# Editing a nanobody against an MmcB family DNA repair protein

The target is an MmcB family DNA repair protein from Rhodobacterales.

Target sequence: MNNLSLKLQAGQLLARGVCRHLLTHNFTSLEEFTPERGKRVDVMAIGPKGEIWVIECKSGREDFRSDHKWRGYLEWCNRFFWAVDDMFPLELLPEDTGLIIADSYGAEVV

Starting nanobody, numbered sequentially like the target: QVQLVETGGGLVQPGGSLRLSCTASGFTSKYILMTWYRQAPGKQRELVAVISIGSGDTNYTDSVRGRFTISRDNTKNMVYLQMNSLKPEDTAVYYCNVALDESWGQGTQVTVSS

Predicted starting complex, target first:
Amino acid sequence: MNNLSLKLQAGQLLARGVCRHLLTHNFTSLEEFTPERGKRVDVMAIGPKGEIWVIECKSGREDFRSDHKWRGYLEWCNRFFWAVDDMFPLELLPEDTGLIIADSYGAEVV
Amino acid sequence: QVQLVETGGGLVQPGGSLRLSCTASGFTSKYILMTWYRQAPGKQRELVAVISIGSGDTNYTDSVRGRFTISRDNTKNMVYLQMNSLKPEDTAVYYCNVALDESWGQGTQVTVSS
């Protein structure tokens, strides 16, 4: 496996941890879901009362800086979260969005 | 306000099939997902299947994957749930919903029993 493949896996591992955590709260998680043509979200989680959460997984500074489309997701969800690991520079994240700290095993909603 | 009508439930033997229908009316302009949920007695309502109106993407909870198929009529505001290989644990009231809408219909009862 080359280094590009390892970088792509980092975001997938965050999504896996998020999905595992949300399952314990009776959410159904949909990875790489396309709610509209041309717009794919990392995780869309659907709760037992019809809650819709969108979670975008960011593995680092460059991954976050290149994401300019996330505000367009806000109309499709009750809550929007960034999912990052505990080494992520949190000061980069907008203050008016949710935060999840995750690894490959689980997550914590902050 | 969206109004939802579920039909097609009934009593069926294990291994049987049913097709549920959902008619949604009273639309506003922002429907992106249609869903099926179910609720068994004493349990919390759970998602069964989802379909994206814009892309046609579908997904399912693990317990029904491979047995149930969600689909919609592109020319109508109808969504379907084809349920095959039914098991007693599929017994529940089935509800459809339009994402981000607070309204729920009466549901349709599915009972899988010998």

Every structure here, and every gain, loss or tie, is a computational estimate rather than a measurement.

## Proline in place of Gly54

The starting design is our template, the design to beat. Its Gly54, in CDR2, only grazes target Pro35 and Arg37. How would you describe this edit's impact on binding?

Result: Negligible, by prediction, so the template stays. Pro54 and binder Leu33 both reach target Trp76, apparently to little benefit.

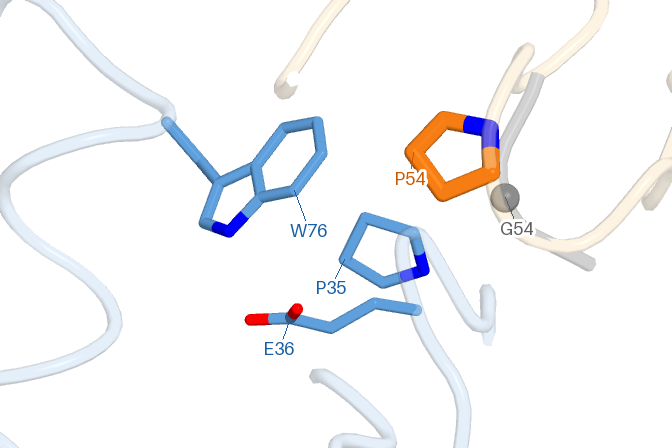
Proline in place of Gly54 near target Pro35, Glu36 and Trp76, with the old side chain gray, the new orange and the target blue. In every panel, a dashed line is a polar contact in that particular model; the discussion ignores those that don't recur across predictions.

## Glycine in place of Ala99

Ala99, in CDR3, rests against target Ile52. Would you expect removing its methyl group to destabilise the complex?

Result: No, the complex is predicted to be stabilised, and this mutant becomes the template. Gly99 makes little contact, but binder Leu33 reaches target Ile46 and Ile52, and binder Leu100 gains a backbone hydrogen bond to target Gly50. Binder Asp57 leaves target Phe33. Glycine perhaps lets the loop settle closer.

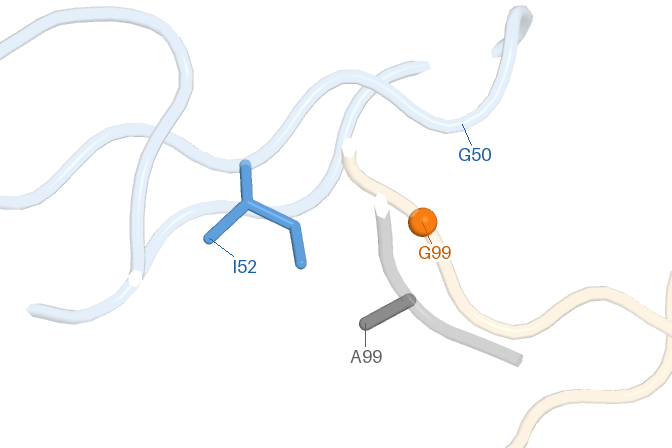
Glycine in place of Ala99, beside target Gly50 and Ile52.

## Glutamate in place of Asn97

Asn97, in CDR3, just brushes target Gly50. Which binds more strongly, mutant or template?

Result: The template is predicted to be far stronger. Glu97 also brushes Gly50, but binder Leu100 loses its bond there and binder Ile32 leaves target Pro35, although binder Asp57 regains contacts. The longer, charged side chain may unsettle CDR3.

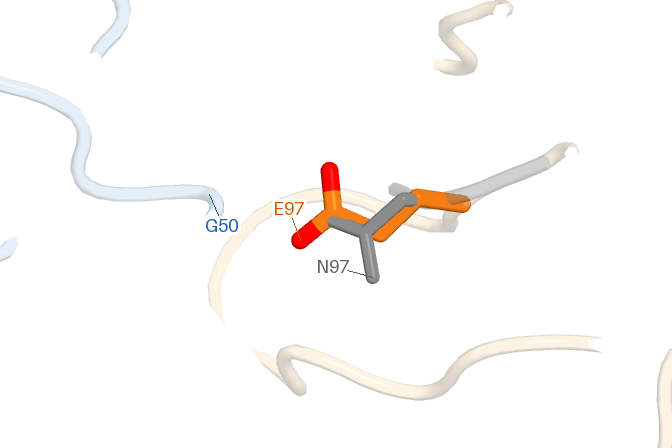
Glutamate in place of Asn97, near target Gly50.

## Arginine in place of Lys30

Lys30, in CDR1, lies at the fringe of target Glu75 and Trp76. What does this edit do to binding?

Result: The predicted effect is negative, and the template stays. Arg30 keeps the positive charge but only skims Glu75. The distant bond between binder Leu100 and target Gly50 disappears, for no evident reason.

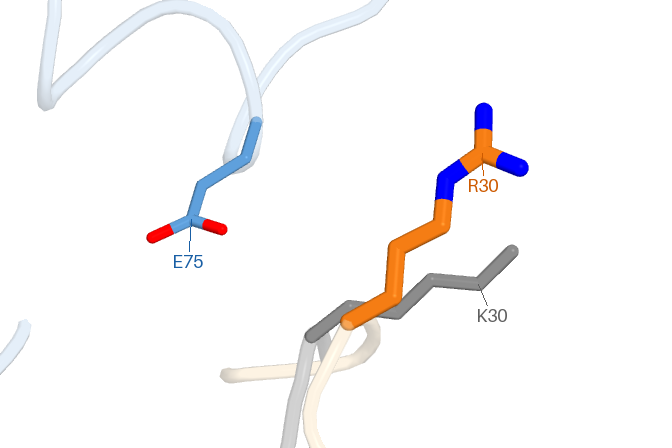
Arginine in place of Lys30, near target Glu75.

## Tryptophan in place of Ile32, aspartate in place of Ser52, valine in place of Leu100

Ile32 (CDR1) touches target Pro35, Met44 and Trp76. Ser52 (CDR2) meets target Phe33 and hydrogen-bonds to Thr34. Leu100 (CDR3) touches target Ile52 and Cys77, and its backbone bonds to Gly50 and Asn78. Would you expect destabilisation?

Result: Yes, the predicted loss is large, and the edits are dropped. The mutant has no reliable modelled placement, so its contacts are unknown and no single edit can be blamed.

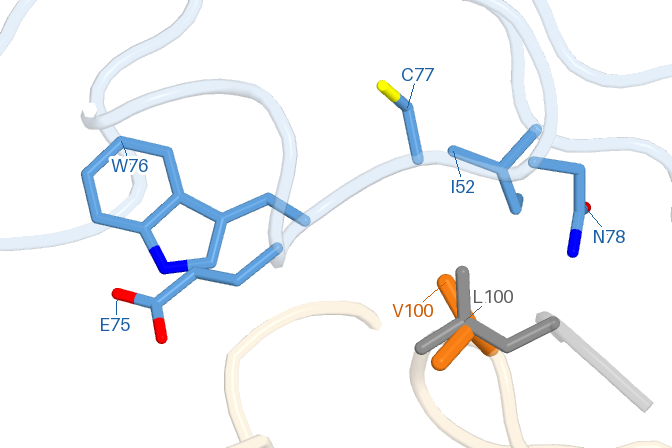
Valine in place of Leu100, with target Ile52, Glu75, Trp76, Cys77 and Asn78.

## Threonine in place of Ser55, glutamate in place of Asp57, tyrosine in place of Asn59

In CDR2, Ser55 grazes target Thr34, Asp57 has no lasting partner, and Asn59 touches target Leu30. How does this mutant rank against the template?

Result: The mutant is predicted to be stronger and becomes the template. Thr55 and Glu57 hydrogen-bond to the target's Thr34 backbone. Thr55 also meets target Glu36 and Arg37, Glu57 lies against Phe33, and Tyr59 covers Thr28 and Leu30. The larger side chains plausibly close gaps, though their contributions cannot be separated.

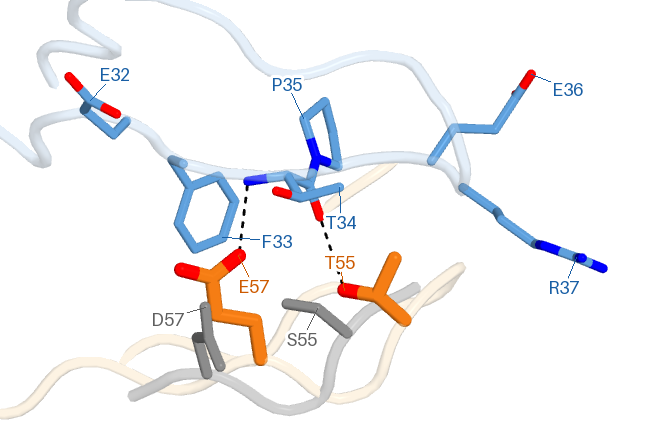
Threonine in place of Ser55 and glutamate in place of Asp57, along target Glu32 to Arg37.

## Serine in place of Thr55, glutamate in place of Tyr59, isoleucine in place of Val98

Thr55 holds target Thr34, Glu36 and Arg37, Tyr59 covers Thr28 and Leu30, and Val98, in CDR3, skims Ile52. What is the impact on binding?

Result: Strongly negative, by prediction, so the template stays. Ser55 keeps only its hydrogen bond, Glu59 touches only target Leu30, and Ile98 finds no steady partner. Binder Tyr37 and Leu100 also lose hydrogen bonds. Thinner CDR2 packing and a disturbed CDR3 may both contribute.

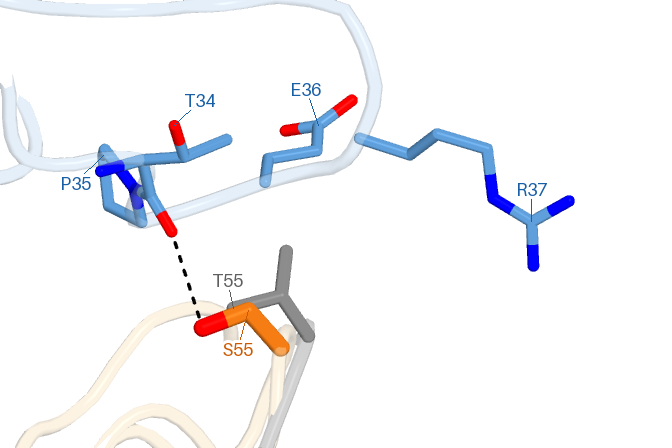
Serine in place of Thr55, beside target Thr34 to Arg37.

## Aspartate in place of Leu33, isoleucine in place of Glu57, proline in place of Gly99

Leu33, in CDR1, sits among target Phe33, Met44, Ile46 and Ile52. Glu57 engages target Phe33 and Thr34, while Gly99 skirts Gly50 and Ile52. Is the complex destabilised?

Result: Yes, severely in the prediction, and the edits are discarded. The nanobody docks differently, with Asp33 bonding to target His21, Pro99 meeting Arg20 and Thr24, and Ile57 unpartnered. Burying a charge in the original hydrophobic patch would be costly, which may help explain the move.

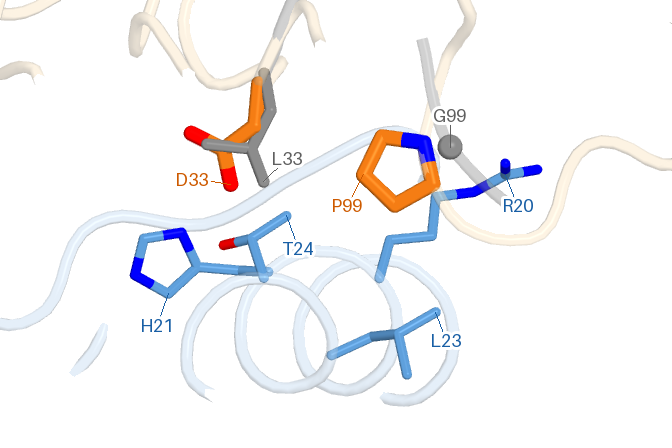
Aspartate in place of Leu33 and proline in place of Gly99, with the old binder overlaid on the new pose near target Arg20, His21, Leu23 and Thr24.

## Arginine in place of Lys30, proline in place of Gly54, glycine in place of Leu100

Lys30 grazes target Glu75 and Trp76, and Gly54 grazes Pro35. Leu100 touches target Ile52 and Cys77 and bonds through its backbone to Gly50 and Asn78. Which binds more strongly, mutant or template?

Result: The mutant is predicted to be stronger and becomes the template. Arg30 forms salt bridges with target Glu36 and Glu75 and leans on Trp76. Pro54's backbone bonds to target Arg37, while Gly100 keeps the backbone bonds without leucine's packing. Neither Arg30 nor Pro54 helped alone in earlier templates, so their value may depend on their surroundings, or Gly100 may supply the gain.

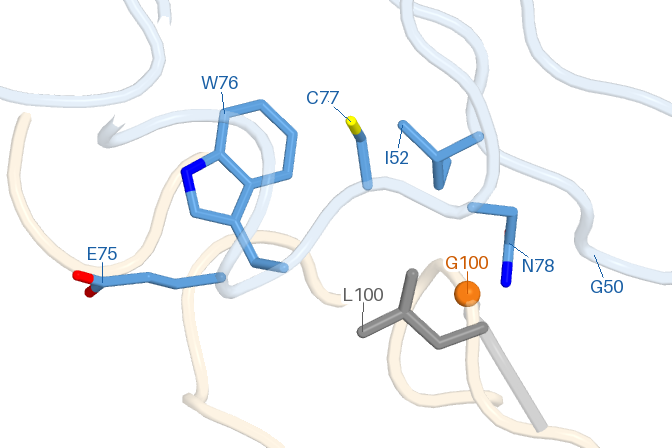
Glycine in place of Leu100, near target Gly50, Ile52 and Glu75 to Asn78.

## Proline in place of Glu57

Glu57 lies against target Phe33 and hydrogen-bonds to the Thr34 backbone. How does this edit affect binding?

Result: Negatively, the prediction says, so the template stays. Pro57 still touches target Phe33 but loses the hydrogen bond, and binder Pro54 and Thr55 lose contacts too. A rigid, nonpolar ring probably fits this stretch of CDR2 poorly.

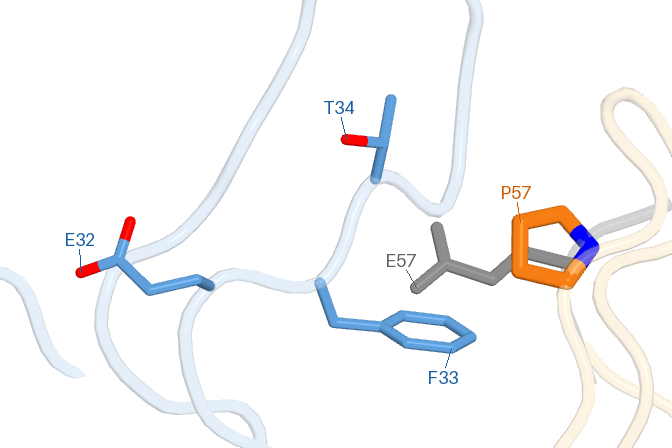
Proline in place of Glu57, beside target Glu32, Phe33 and Thr34.

## Leucine in place of Ile32, arginine in place of Thr55, histidine in place of Gly99

Ile32 touches target Pro35, Glu36 and Trp76, Thr55 holds Thr34, Glu36 and Arg37, and Gly99 skirts Gly50, Ile52 and Trp76. Would you expect a less stable complex?

Result: Yes, it is predicted to be much less stable, and the template stays. Leu32 and His99 engage target Glu75 and Trp76, but Arg55 only rests on Thr34, and binder Pro54 and Gly100 lose hydrogen bonds. The new contacts seemingly cannot offset a looser hold on the target's Thr34 to Arg37 loop.

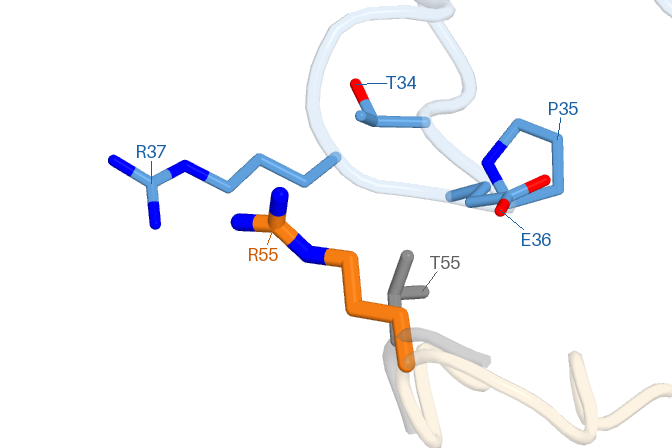
Arginine in place of Thr55, beside target Thr34 to Arg37.

## Tyrosine in place of Arg30, valine in place of Leu33, arginine in place of Tyr59

Arg30 pairs with target Glu36 and Glu75, Leu33 touches Phe33, Met44, Ile52 and Trp76, and Tyr59 covers Thr28 and Leu30. How do mutant and template rank?

Result: They look equivalent in the prediction, so the template stays. Tyr30 lies against target Glu75 and Trp76 without salt bridges, and Val33 keeps only Met44. Arg59 touches target Leu30 and Phe33 and hydrogen-bonds to the Glu31 and Glu32 backbone, perhaps offsetting those losses.

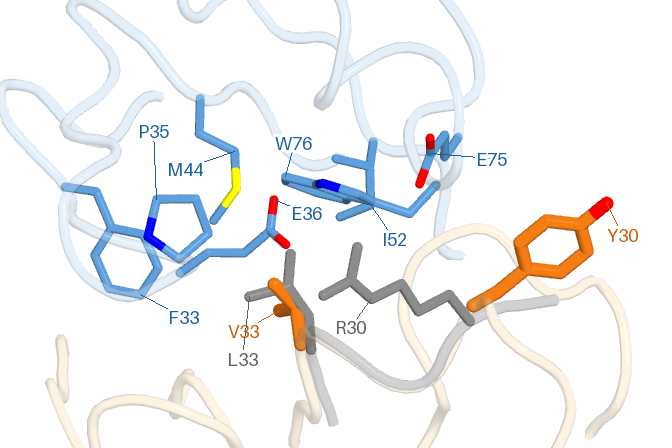
Valine in place of Leu33 and tyrosine in place of Arg30, with target residues including Phe33, Met44, Glu75 and Trp76.

## Tryptophan in place of Gly99, serine in place of Gly100, glutamate in place of Asp101

In CDR3, Gly99 skirts target Gly50, Ile52 and Trp76, Gly100 bonds to Gly50 and Asn78, and Asp101 brushes Gly50. What happens to binding?

Result: The predicted impact is negative, and the edits are dropped. Trp99 contacts target Ile52, Trp76, Cys77 and Asn78, but Ser100 loses the backbone bonds. Glu101 approaches target Glu51, where like charges probably repel.

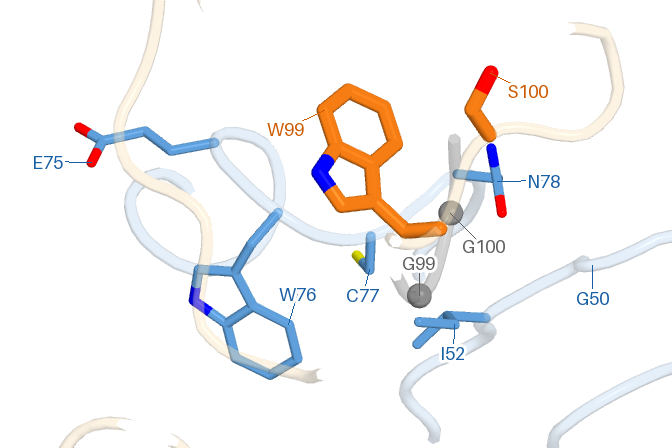
Tryptophan in place of Gly99 and serine in place of Gly100, near target Gly50, Ile52 and Glu75 to Asn78.

## Isoleucine in place of Leu33, tyrosine in place of Pro54, aspartate in place of Tyr59

Leu33 touches target Phe33, Met44, Ile52 and Trp76, Pro54 bonds to Arg37, and Tyr59 covers Thr28 and Leu30. Would these edits destabilise the complex?

Result: Yes, by prediction, so the template stays. Ile33 keeps only target Met44 and Trp76, Tyr54 trades the Arg37 bond for contact with Glu36, and Asp59 loses Thr28. The cost may be spread across these losses.

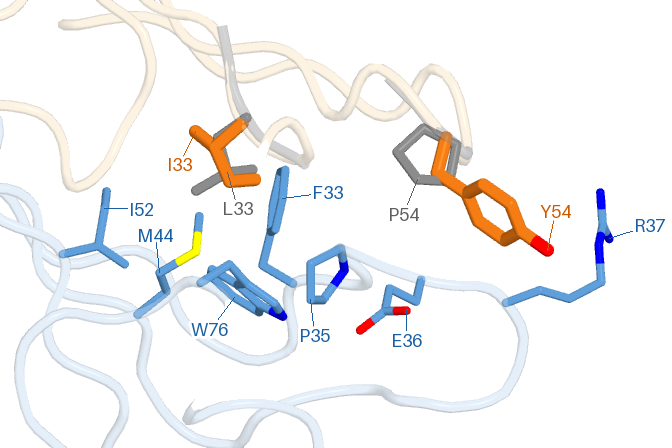
Isoleucine in place of Leu33 and tyrosine in place of Pro54, with target residues including Phe33, Glu36, Arg37 and Met44.

## Isoleucine in place of Leu33, glycine in place of Val50, glutamate in place of Gly99

Leu33 sits in the target's hydrophobic patch, binder Val50 (CDR2) rests on target Ile46, and Gly99 lies near target Gly50, Ile52 and Trp76. Which is stronger, mutant or template?

Result: The template, by a wide predicted margin. No dependable binding arrangement emerges for the mutant. Removing packing while adding charge near nonpolar residues could be responsible, but there are no contacts to check.

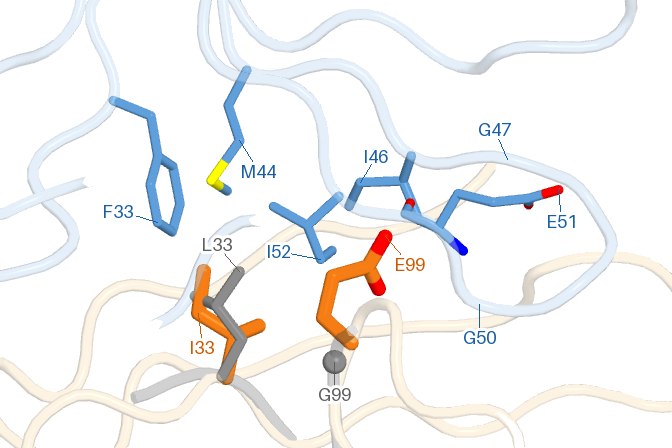
Isoleucine in place of Leu33 and glutamate in place of Gly99, overlaid on the template's pose near target Phe33, Met44, Ile46 and Ile52.

## Lysine in place of Arg30, phenylalanine in place of Gly99, proline in place of Asp101

Arg30 engages target Glu36, Glu75 and Trp76, Gly99 skirts Gly50, Ile52 and Trp76, and Asp101 brushes Gly50. How would you describe the impact?

Result: Negative, according to the prediction, so the template stays. Lys30 pairs only with target Glu75, Phe99 meets Trp76, and Pro101 grazes Asn78. Binder Gly100 loses its bond to target Asn78, suggesting that a bulkier, stiffer CDR3 fits less well.

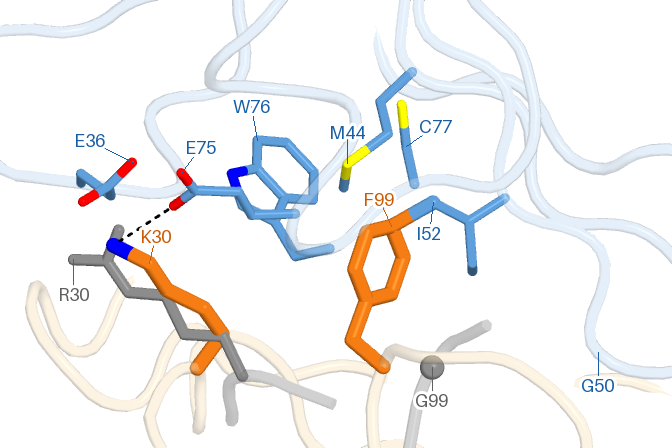
Lysine in place of Arg30 and phenylalanine in place of Gly99, with target residues including Glu36, Ile52, Glu75 and Trp76.

## Valine in place of Tyr59

Tyr59 spans target Thr28 and Leu30. Would you expect valine to destabilise the complex?

Result: Yes, destabilisation is predicted, and tyrosine stays. Val59 touches target Leu30 and Phe33 but misses Thr28, and binder Pro54 loses its bond to target Arg37. Valine is probably too short to cover the same surface.

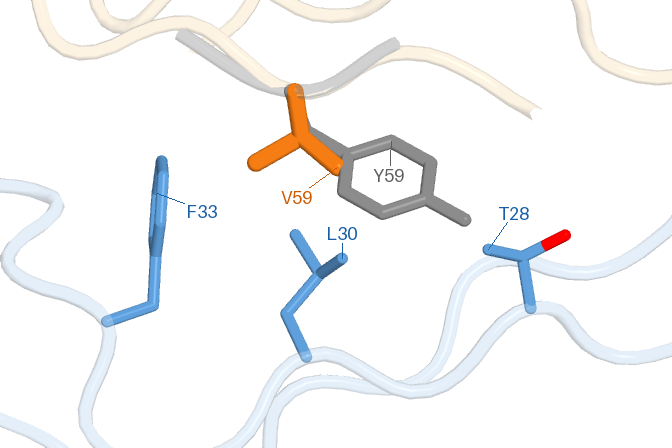
Valine in place of Tyr59, beside target Thr28, Leu30 and Phe33.

## Isoleucine in place of Pro54, leucine in place of Tyr59, glutamine in place of Gly100

Pro54 bonds to target Arg37, Tyr59 covers Thr28 and Leu30, and Gly100 bonds to Gly50 and Asn78. How does this mutant rank?

Result: The template is predicted to bind far more strongly and is kept. Ile54 only skims the target, Leu59 keeps just target Leu30, and Gln100 makes no lasting contact. Losing backbone bonds in both loops plausibly contributes.

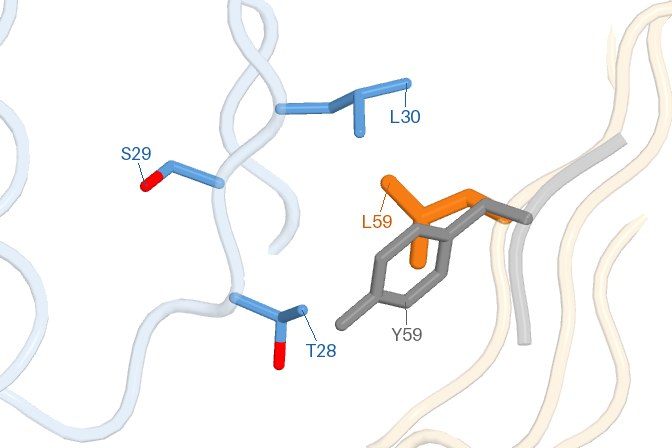
Leucine in place of Tyr59, beside target Thr28, Ser29 and Leu30.

## What this target wants from a binder

The best design carries Arg30, Pro54, Thr55, Glu57, Tyr59, Gly99 and Gly100. It has a confidently modelled interface and is predicted to bind far better than the start.

Final sequence: QVQLVETGGGLVQPGGSLRLSCTASGFTSRYILMTWYRQAPGKQRELVAVISIPTGETYYTDSVRGRFTISRDNTKNMVYLQMNSLKPEDTAVYYCNVGGDESWGQGTQVTVSS

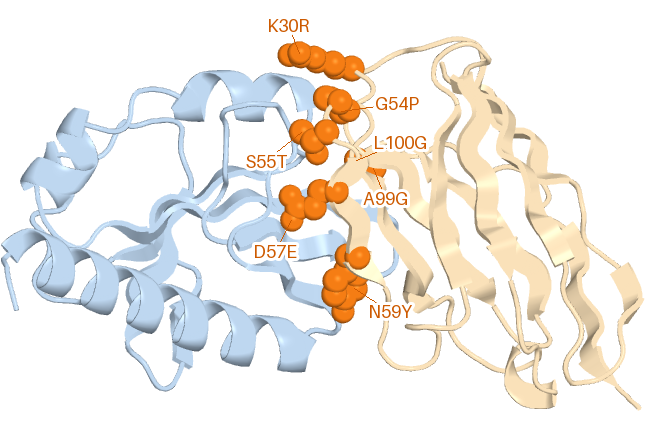
The final complex, with the target pale blue, the binder pale orange and the changed side chains as orange spheres.

The predictions favor a hydrophobic centre, with binder Leu33 against target Phe33, Met44, Ile52 and Trp76, flanked by binder Ile32, Leu47 and Val50. In the framework, Tyr37 bonds to the backbone of target Gly47 and Gly50.

In CDR2, they favor hydrogen-bonding partners for the target's Thr34 to Arg37 loop, supplied by Ser52, Thr55, Glu57 and the Pro54 backbone. Binder position 59 suits a large side chain: tyrosine covers target Thr28 and Leu30, and arginine may be an alternative.

In CDR3, they favor glycine at 99, with the backbone at 100 free to bond to target Gly50 and Asn78. In CDR1, Arg30 complements target Glu36 and Glu75, though it features in a gain only alongside other edits.

The predictions argue against binder Glu97, Pro57 and Val59, each unfavorable alone. On weaker evidence from combined edits, they also discourage charge at binder position 33, bulk at 99 and acidic side chains reaching toward target Glu51.